# Fitting a nanobody to a DUF3052 protein surface

This site poses a problem of mixed chemistry. Proline, methionine, valine and leucine offer hydrophobic surface, but they lie among charged and polar groups that are costly to bury without partners. The target is a DUF3052 domain-containing protein from Janibacter limosus, and the binder is a nanobody. All structures and outcomes here are computed rather than measured.

Target sequence: MMGQSSAQGEDLARDAVSKLGFAKEQIVQEYGWDDDADEALRTAIEEVVGDPIEDEEYTGVVDAVILWWRDGDGDLTDALVDTLGTLAEGSSIVLLTPRPGQQDEVDPSEVDEAATTAGLHTSGNVMCSEYWVATRLAARKGVA

Starting binder: EVQLVESGGGLVQAGGSLRLSCVASGINLSGNFMAWYRQPPGNERDWVATIFRDLINYADSVKGRFTVSRDNAKNTLYLQMNSLEPEDTATYYCWDLQNSIWGQGTLVTVSS

Computed backbone of the complex, before any changes:
Amino acid sequence: MMGQSSAQGEDLARDAVSKLGFAKEQIVQEYGWDDDADEALRTAIEEVVGDPIEDEEYTGVVDAVILWWRDGDGDLTDALVDTLGTLAEGSSIVLLTPRPGQQDEVDPSEVDEAATTAGLHTSGNVMCSEYWVATRLAARKGVA
Amino acid sequence: EVQLVESGGGLVQAGGSLRLSCVASGINLSGNFMAWYRQPPGNERDWVATIFRDLINYADSVKGRFTVSRDNAKNTLYLQMNSLEPEDTATYYCWDLQNSIWGQGTLVTVSS
Repeated sequence: MMGQSSAQGEDLARDAVSKLGFAKEQIVQEYGWDDDADEALRTAIEEVVGDPIEDEEYTGVVDAVILWWRDGDGDLTDALVDTLGTLAEGSSIVLLTPRPGQQDEVDPSEVDEAATTAGLHTSGNVMCSEYWVATRLAARKGVA
Repeated sequence: EVQLVESGGGLVQAGGSLRLSCVASGINLSGNFMAWYRQPPGNERDWVATIFRDLINYADSVKGRFTVSRDNAKNTLYLQMNSLEPEDTATYYCWDLQNSIWGQGTLVTVSS
């Protein structure tokens, strides 16, 4: 079973990277990393962008942020706001939360509420692995 | 534009069965990650089951009693609930991951 799980994980990671809009030469910064982070996804992102993912200490402008966040990690709104400091205008956050059915899953309504409070909206969701779901968050269009 | 509408809830005696439906409009459910959740009165919402392509998972509390299926021609997700227990009393919701949308819920009451 382990071998099949690894192959399925690589397929999900590649599919997710394609759908999440990562592109060559982007600078990607990572928040909330821990040893439960999905290595297949991280590798797939790095392969597409062509550089290692930057850690939280990076101070340059980035093209995308990935945020690993689990139930119990605190206030999601605050976490989202914290990721905006280095993000280029018009870029997006990829929020990574445990999928429905996991012990530390995040209620989908909580994601929507936190995103709205942080001035963001969801613009796409995709399974990244057997454990992780990616939610693409972008600045809300127009005040009009 | 995109809607999920649950139906099929009602009052049933313990040991009975119900089939819930979740009909989608504005999206195609084929291949989507879909979930059933339930919210017992006065409690937090609990995960019940997921379906993604051919992968189906269930909460331990419903394994062997509940079955998820999908009818692509009718754009409908089903939850067949057998051997119902009073603890299954809840409002049942379907959720679509790709669009991040909930249905309005359908109430299931299991009397002892």

Numbering is sequential along each chain, with no antibody scheme. Initially, the binder's Phe33, Trp47, Thr50 and Trp95 gather around the target's loop residue Pro100, while its Phe33, Phe52 and Leu97 meet the target's strand residue Met127. Each round makes replacements in the baseline, the best binder so far.

## 1. L97S and S100R

Together, L97S and S100R bring a large predicted affinity loss. The binder's Leu97, in CDR3, covers target Val126, Met127 and Val133, and the variant has no reliable pose. Removing that hydrophobic cover is a plausible cause, but the arginine could also contribute.

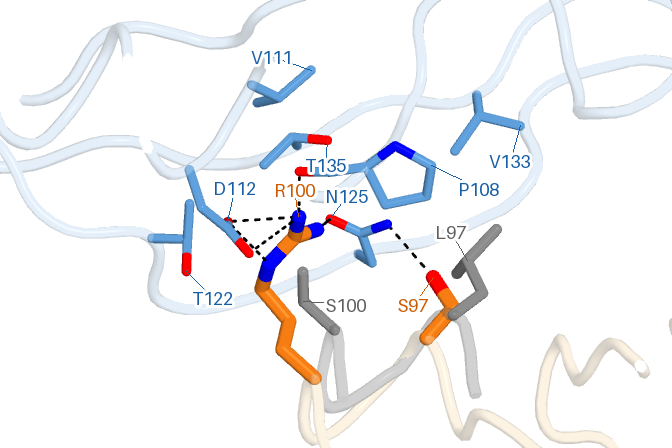
L97S and S100R near target Asp112, Asn125 and Val133, with old side chains gray, new ones orange and target residues blue. Each close-up shows one of several predicted models, with close polar atoms joined by dashes; the discussion ignores those that don't recur across predictions.

## 2. F52V and S100D

For F52V with S100D, predicted binding is much weaker, and no convincing complex forms. Valine shortens the CDR2 side chain lying against target Leu12 and Met127, while aspartate adds negative charge near target Asp112. Either could hurt.

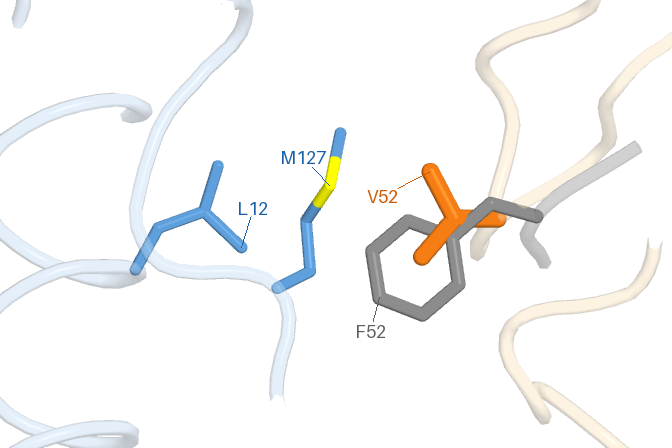
F52V with target Leu12 and Met127.

## 3. F33Y and L97D

Per the model, F33Y with L97D probably impairs recognition severely, leaving the pose uncertain. Both original side chains touch target Met127. Aspartate seems poorly suited to that nonpolar surface, though its effect is inseparable from tyrosine's.

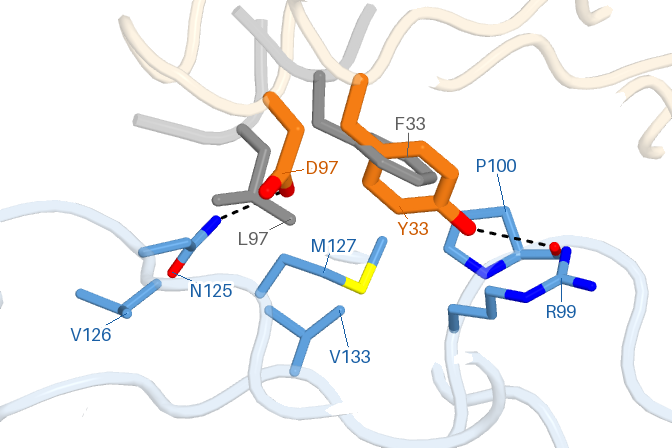
F33Y and L97D with target Pro100, Val126, Met127 and Val133.

## 4. A35R and N57Q

A35R with N57Q registers a steep fall in predicted affinity. Binder Ala35 has no stable target contact and Asn57 only grazes target Arg99, so lost contacts explain little. Arginine may crowd the interface, but no dependable pose shows this.

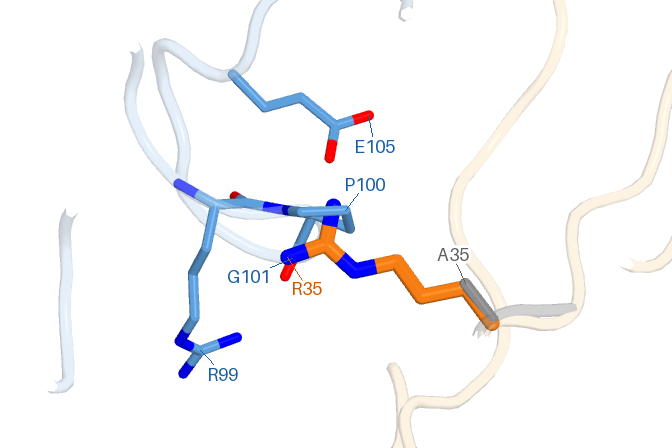
A35R, laid onto the earlier design's pose, near target Arg99, Pro100 and Glu105.

## 5. F52L

If we introduce F52L, we see far looser predicted binding and no settled pose. Leucine is still hydrophobic, which suggests that covering target Leu12 and Met127 takes the reach or flat face of an aromatic ring.

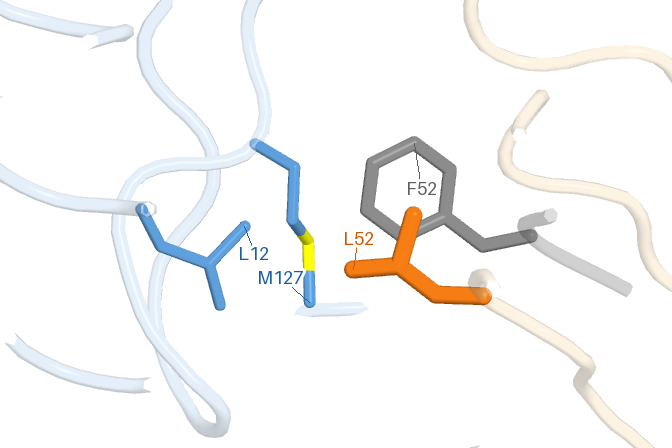
F52L with target Leu12 and Met127.

## 6. T50K

The T50K variant is predicted to bind much worse and cannot be placed reliably. Binder Thr50, in CDR2, rests against target Pro100. A long cation probably fits badly there, especially with target Arg99 next door.

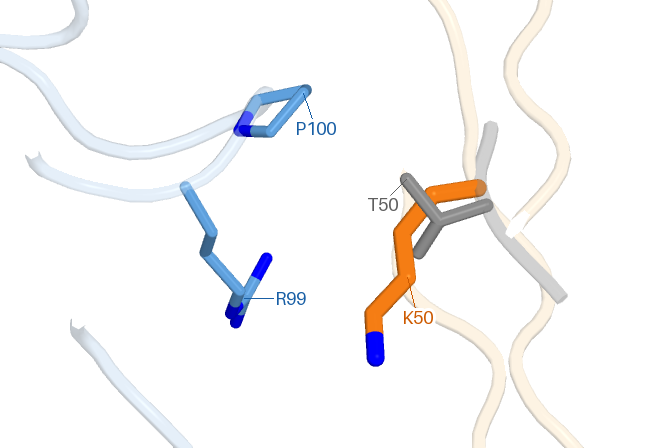
T50K with target Arg99 and Pro100.

## 7. F33L

F33L brings a predicted affinity loss. The CDR1 phenylalanine spans target Pro100 and Met127, whereas leucine touches Val133 instead. Binder Leu97 trades target Val126 and Met127 for Pro100, so the ring may help organize neighboring contacts too.

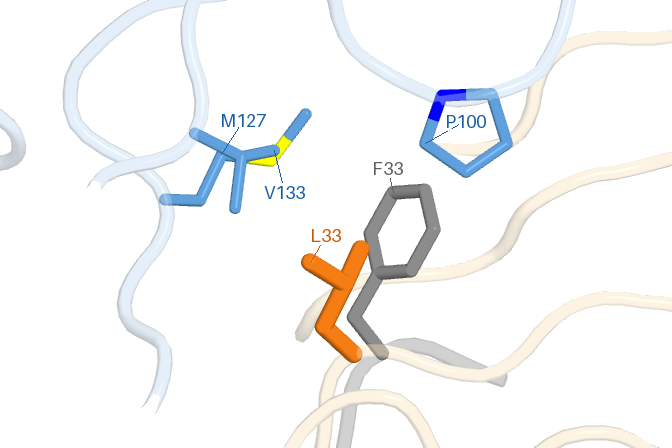
F33L with target Pro100, Met127 and Val133.

## 8. F52W

For F52W, predicted binding is stronger, and this becomes the baseline. Tryptophan keeps target Leu12 and Met127 and also reaches Glu130, consistent with a preference for broad aromatic surface. Elsewhere, binder Arg45 gains a hydrogen bond to target Ser109, binder Thr50 gains one to the backbone of target Pro100, and binder Leu55 settles against target Arg99.

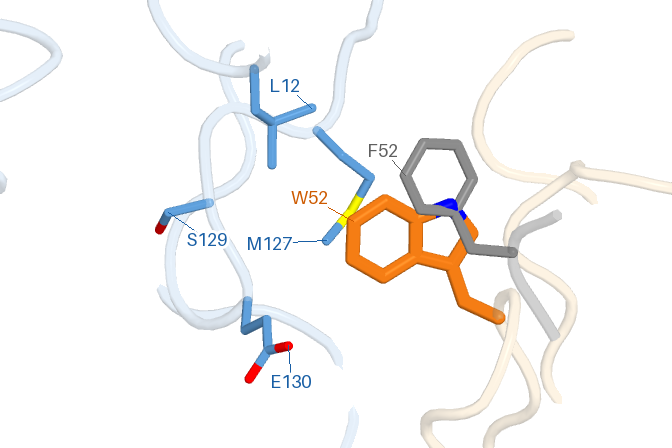
F52W with target Leu12, Met127 and Glu130.

## 9. S100K

Per the model, S100K probably impairs recognition. Binder Ser100, in CDR3, hydrogen-bonds to target Asn125. Lysine trades that bond for a salt bridge with Asp112 and contact with Thr122 and Asn125, while binder Trp95 loses target Pro100. The new charge pair apparently fails to repay these losses.

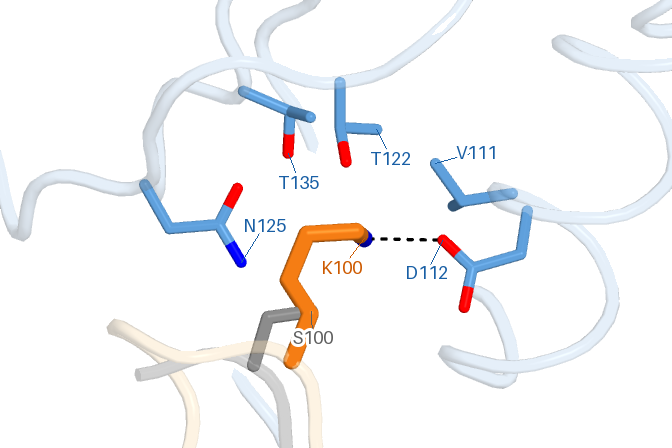
S100K with target Asp112, Thr122 and Asn125.

## 10. Q98P

Q98P leaves predicted affinity about level and is not kept. Binder Gln98, in CDR3, only brushes target Asn125, whereas proline hydrogen-bonds to it through the backbone. Binder Leu55 and Asn57 lose their contacts with target Arg99, perhaps offsetting that gain.

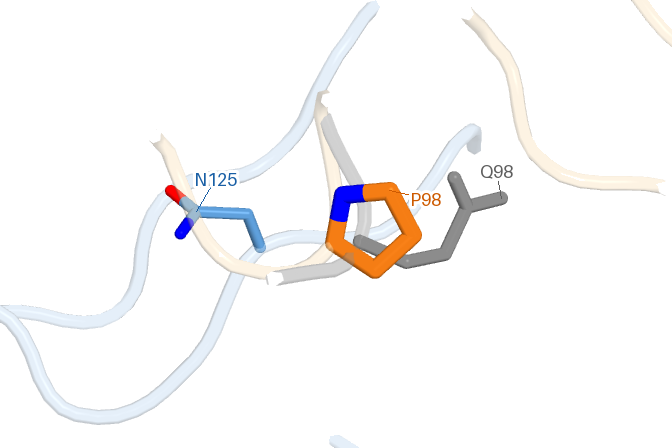
Q98P with target Asn125.

## 11. R53F and S100G

With R53F and S100G, we see steady predicted binding, so the baseline stays. Binder Arg53 scarcely reaches target Leu12, and phenylalanine finds no lasting partner. Glycine gives up serine's hydrogen bond to target Asn125, suggesting that this bond is dispensable, unless the replacements compensate for each other.

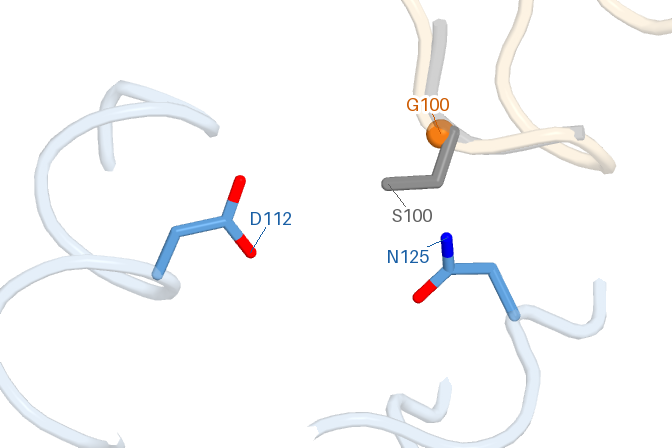
S100G with target Asp112 and Asn125.

## 12. F33W

The F33W variant is predicted to bind far worse, with no trustworthy pose. Binder Phe33 now lies against target Arg99, Pro100 and Met127. Since leucine also falls short, this space seems to suit a ring of phenylalanine's size.

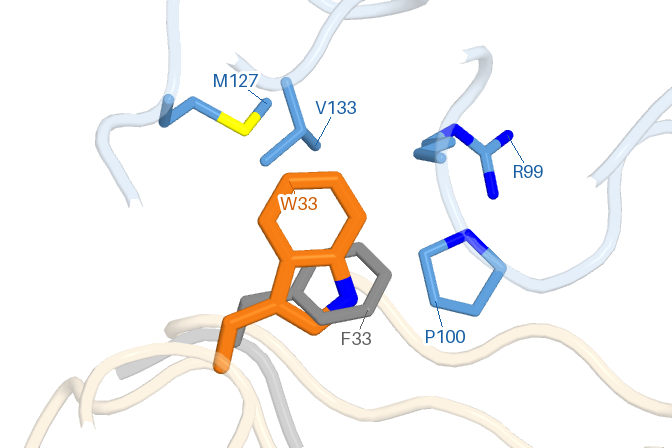
F33W with target Arg99, Pro100 and Met127.

## 13. L55E

L55E brings a predicted affinity gain and joins the baseline. In CDR2, leucine merely leans on target Arg99, while glutamate forms a salt bridge with it. Matching the charge apparently outweighs the loss of hydrogen bonds from binder Thr50 and Asn57, and of binder Trp52's contact with target Glu130.

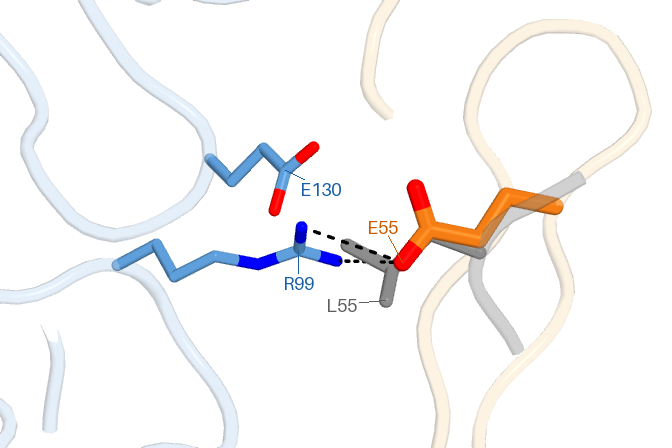
L55E with target Arg99 and Glu130.

## 14. W95Y

For W95Y, predicted binding is about the same, and the baseline stands. Tryptophan at this CDR3 position touches target Pro100 and Pro108, but the smaller tyrosine keeps only Pro108. Binder Leu97 moves from target Val126 to Pro100, possibly filling the gap.

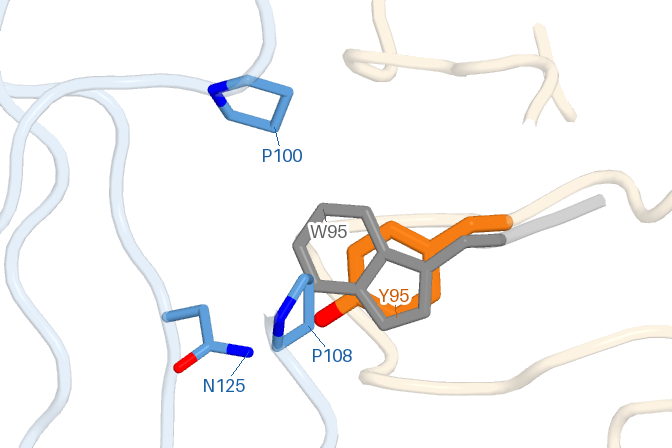
W95Y with target Pro100, Pro108 and Asn125.

## 15. W95Y and Q98P

Per the model, W95Y with Q98P probably enhances recognition, and both are carried forward. Binder Tyr95 keeps target Pro108 and now hydrogen-bonds to Asn125, while binder Pro98 bonds to Asn125 backbone to backbone. Proline may stiffen CDR3 in a shape that positions the tyrosine hydroxyl. Neither replacement helps alone, suggesting cooperation, although the lone Q98P trial precedes L55E.

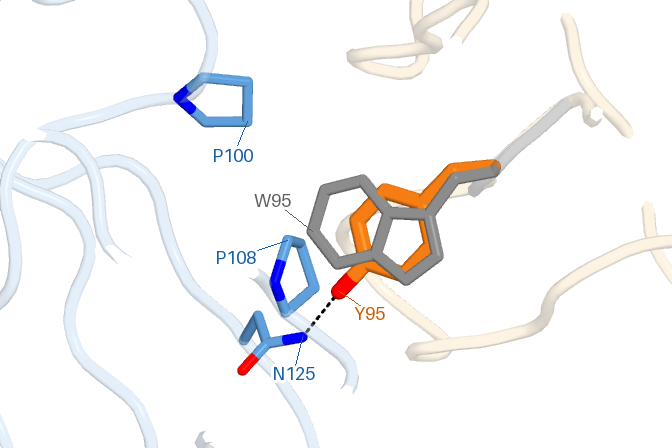
W95Y with target Pro100, Pro108 and Asn125.

## 16. F33Y and S100Q

F33Y with S100Q registers a large drop in predicted affinity. Tyrosine retains phenylalanine's contacts and adds a hydrogen bond to the backbone of target Pro100, while glutamine presses against target Asn125. However, binder Tyr95, Leu97 and Pro98 all lose their hydrogen bonds to Asn125. That disruption probably matters, though neither replacement can be singled out.

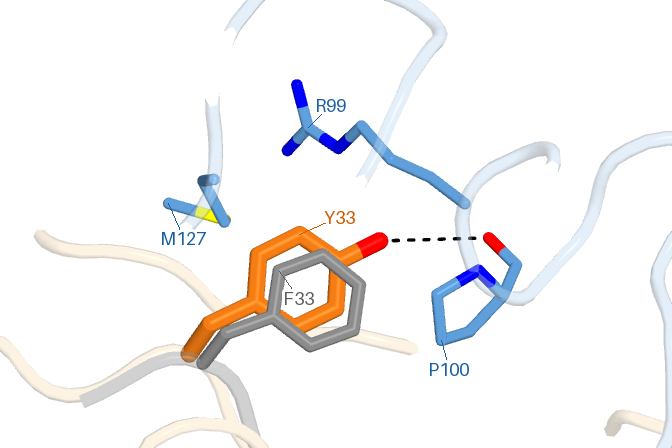
F33Y with target Arg99, Pro100 and Met127.

## 17. L97F

If we introduce L97F, we see much looser predicted binding. Leucine touches target Pro100, Asn125, Met127 and Val133. Phenylalanine keeps backbone bonding to Asn125 but abandons Met127 and Val133 for Pro108, and binder Tyr37 loses its hydrogen bond to target Glu105. Shape seems to matter here as well as hydrophobicity.

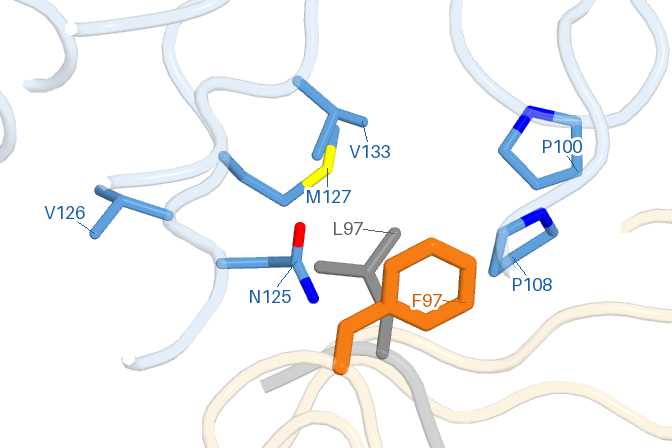
L97F with target Pro100, Pro108, Asn125, Met127 and Val133.

## 18. L29I

The L29I variant is predicted to bind about as well as the baseline and is not kept. Neither side chain at this CDR1 position makes lasting target contact, which fits the neutral result.

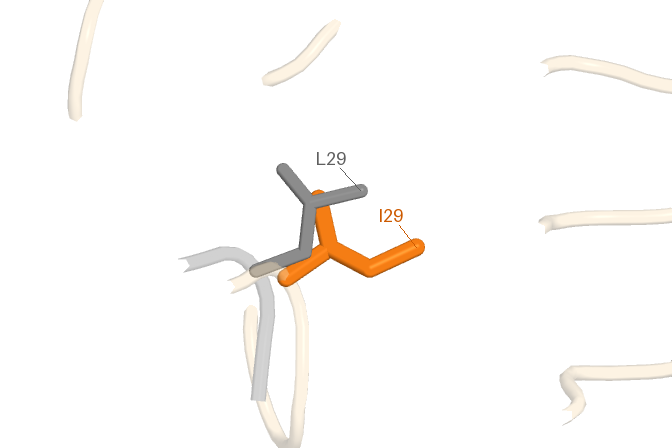
L29I, with no target residue close enough to draw.

## What this target wants from a binder

The best design is that of round 15, carrying F52W, L55E, W95Y and Q98P. Its modelled interface is confident, and it is predicted to bind far better than the start.

Final binder: EVQLVESGGGLVQAGGSLRLSCVASGINLSGNFMAWYRQPPGNERDWVATIWRDEINYADSVKGRFTVSRDNAKNTLYLQMNSLEPEDTATYYCYDLPNSIWGQGTLVTVSS

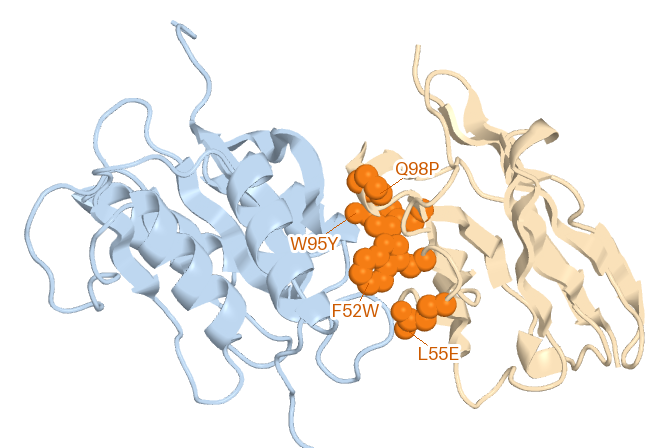
The final complex, with the target pale blue, the binder pale orange and side chains that differ from the start as orange spheres.

The predictions favor closely fitted hydrophobic cover over the target's Pro100 and Met127. On the binder, that means phenylalanine at 33, leucine at 97 and a large aromatic at 52, preferably tryptophan, which also covers target Leu12. Compact Thr50 completes this patch. The binder's framework residues Trp47, Trp102 and Tyr37 meet target Pro100, Pro108 and Glu105 respectively, though they remain untested.

Around that core, the predictions favor binder Glu55 opposite target Arg99, and binder Tyr95 and Pro98 together, joining Leu97 in hydrogen bonding to target Asn125. They disfavor resizing binder residue 33, an aliphatic residue at 52, phenylalanine at 97 and lysine at 50 or 100. Polar residues at 97, tyrosine at 33 and arginine at 35 are suspect, but appear only alongside other replacements. A new salt bridge or hydrogen bond seems worthwhile only when the hydrophobic core and the bonding around target Asn125 largely survive.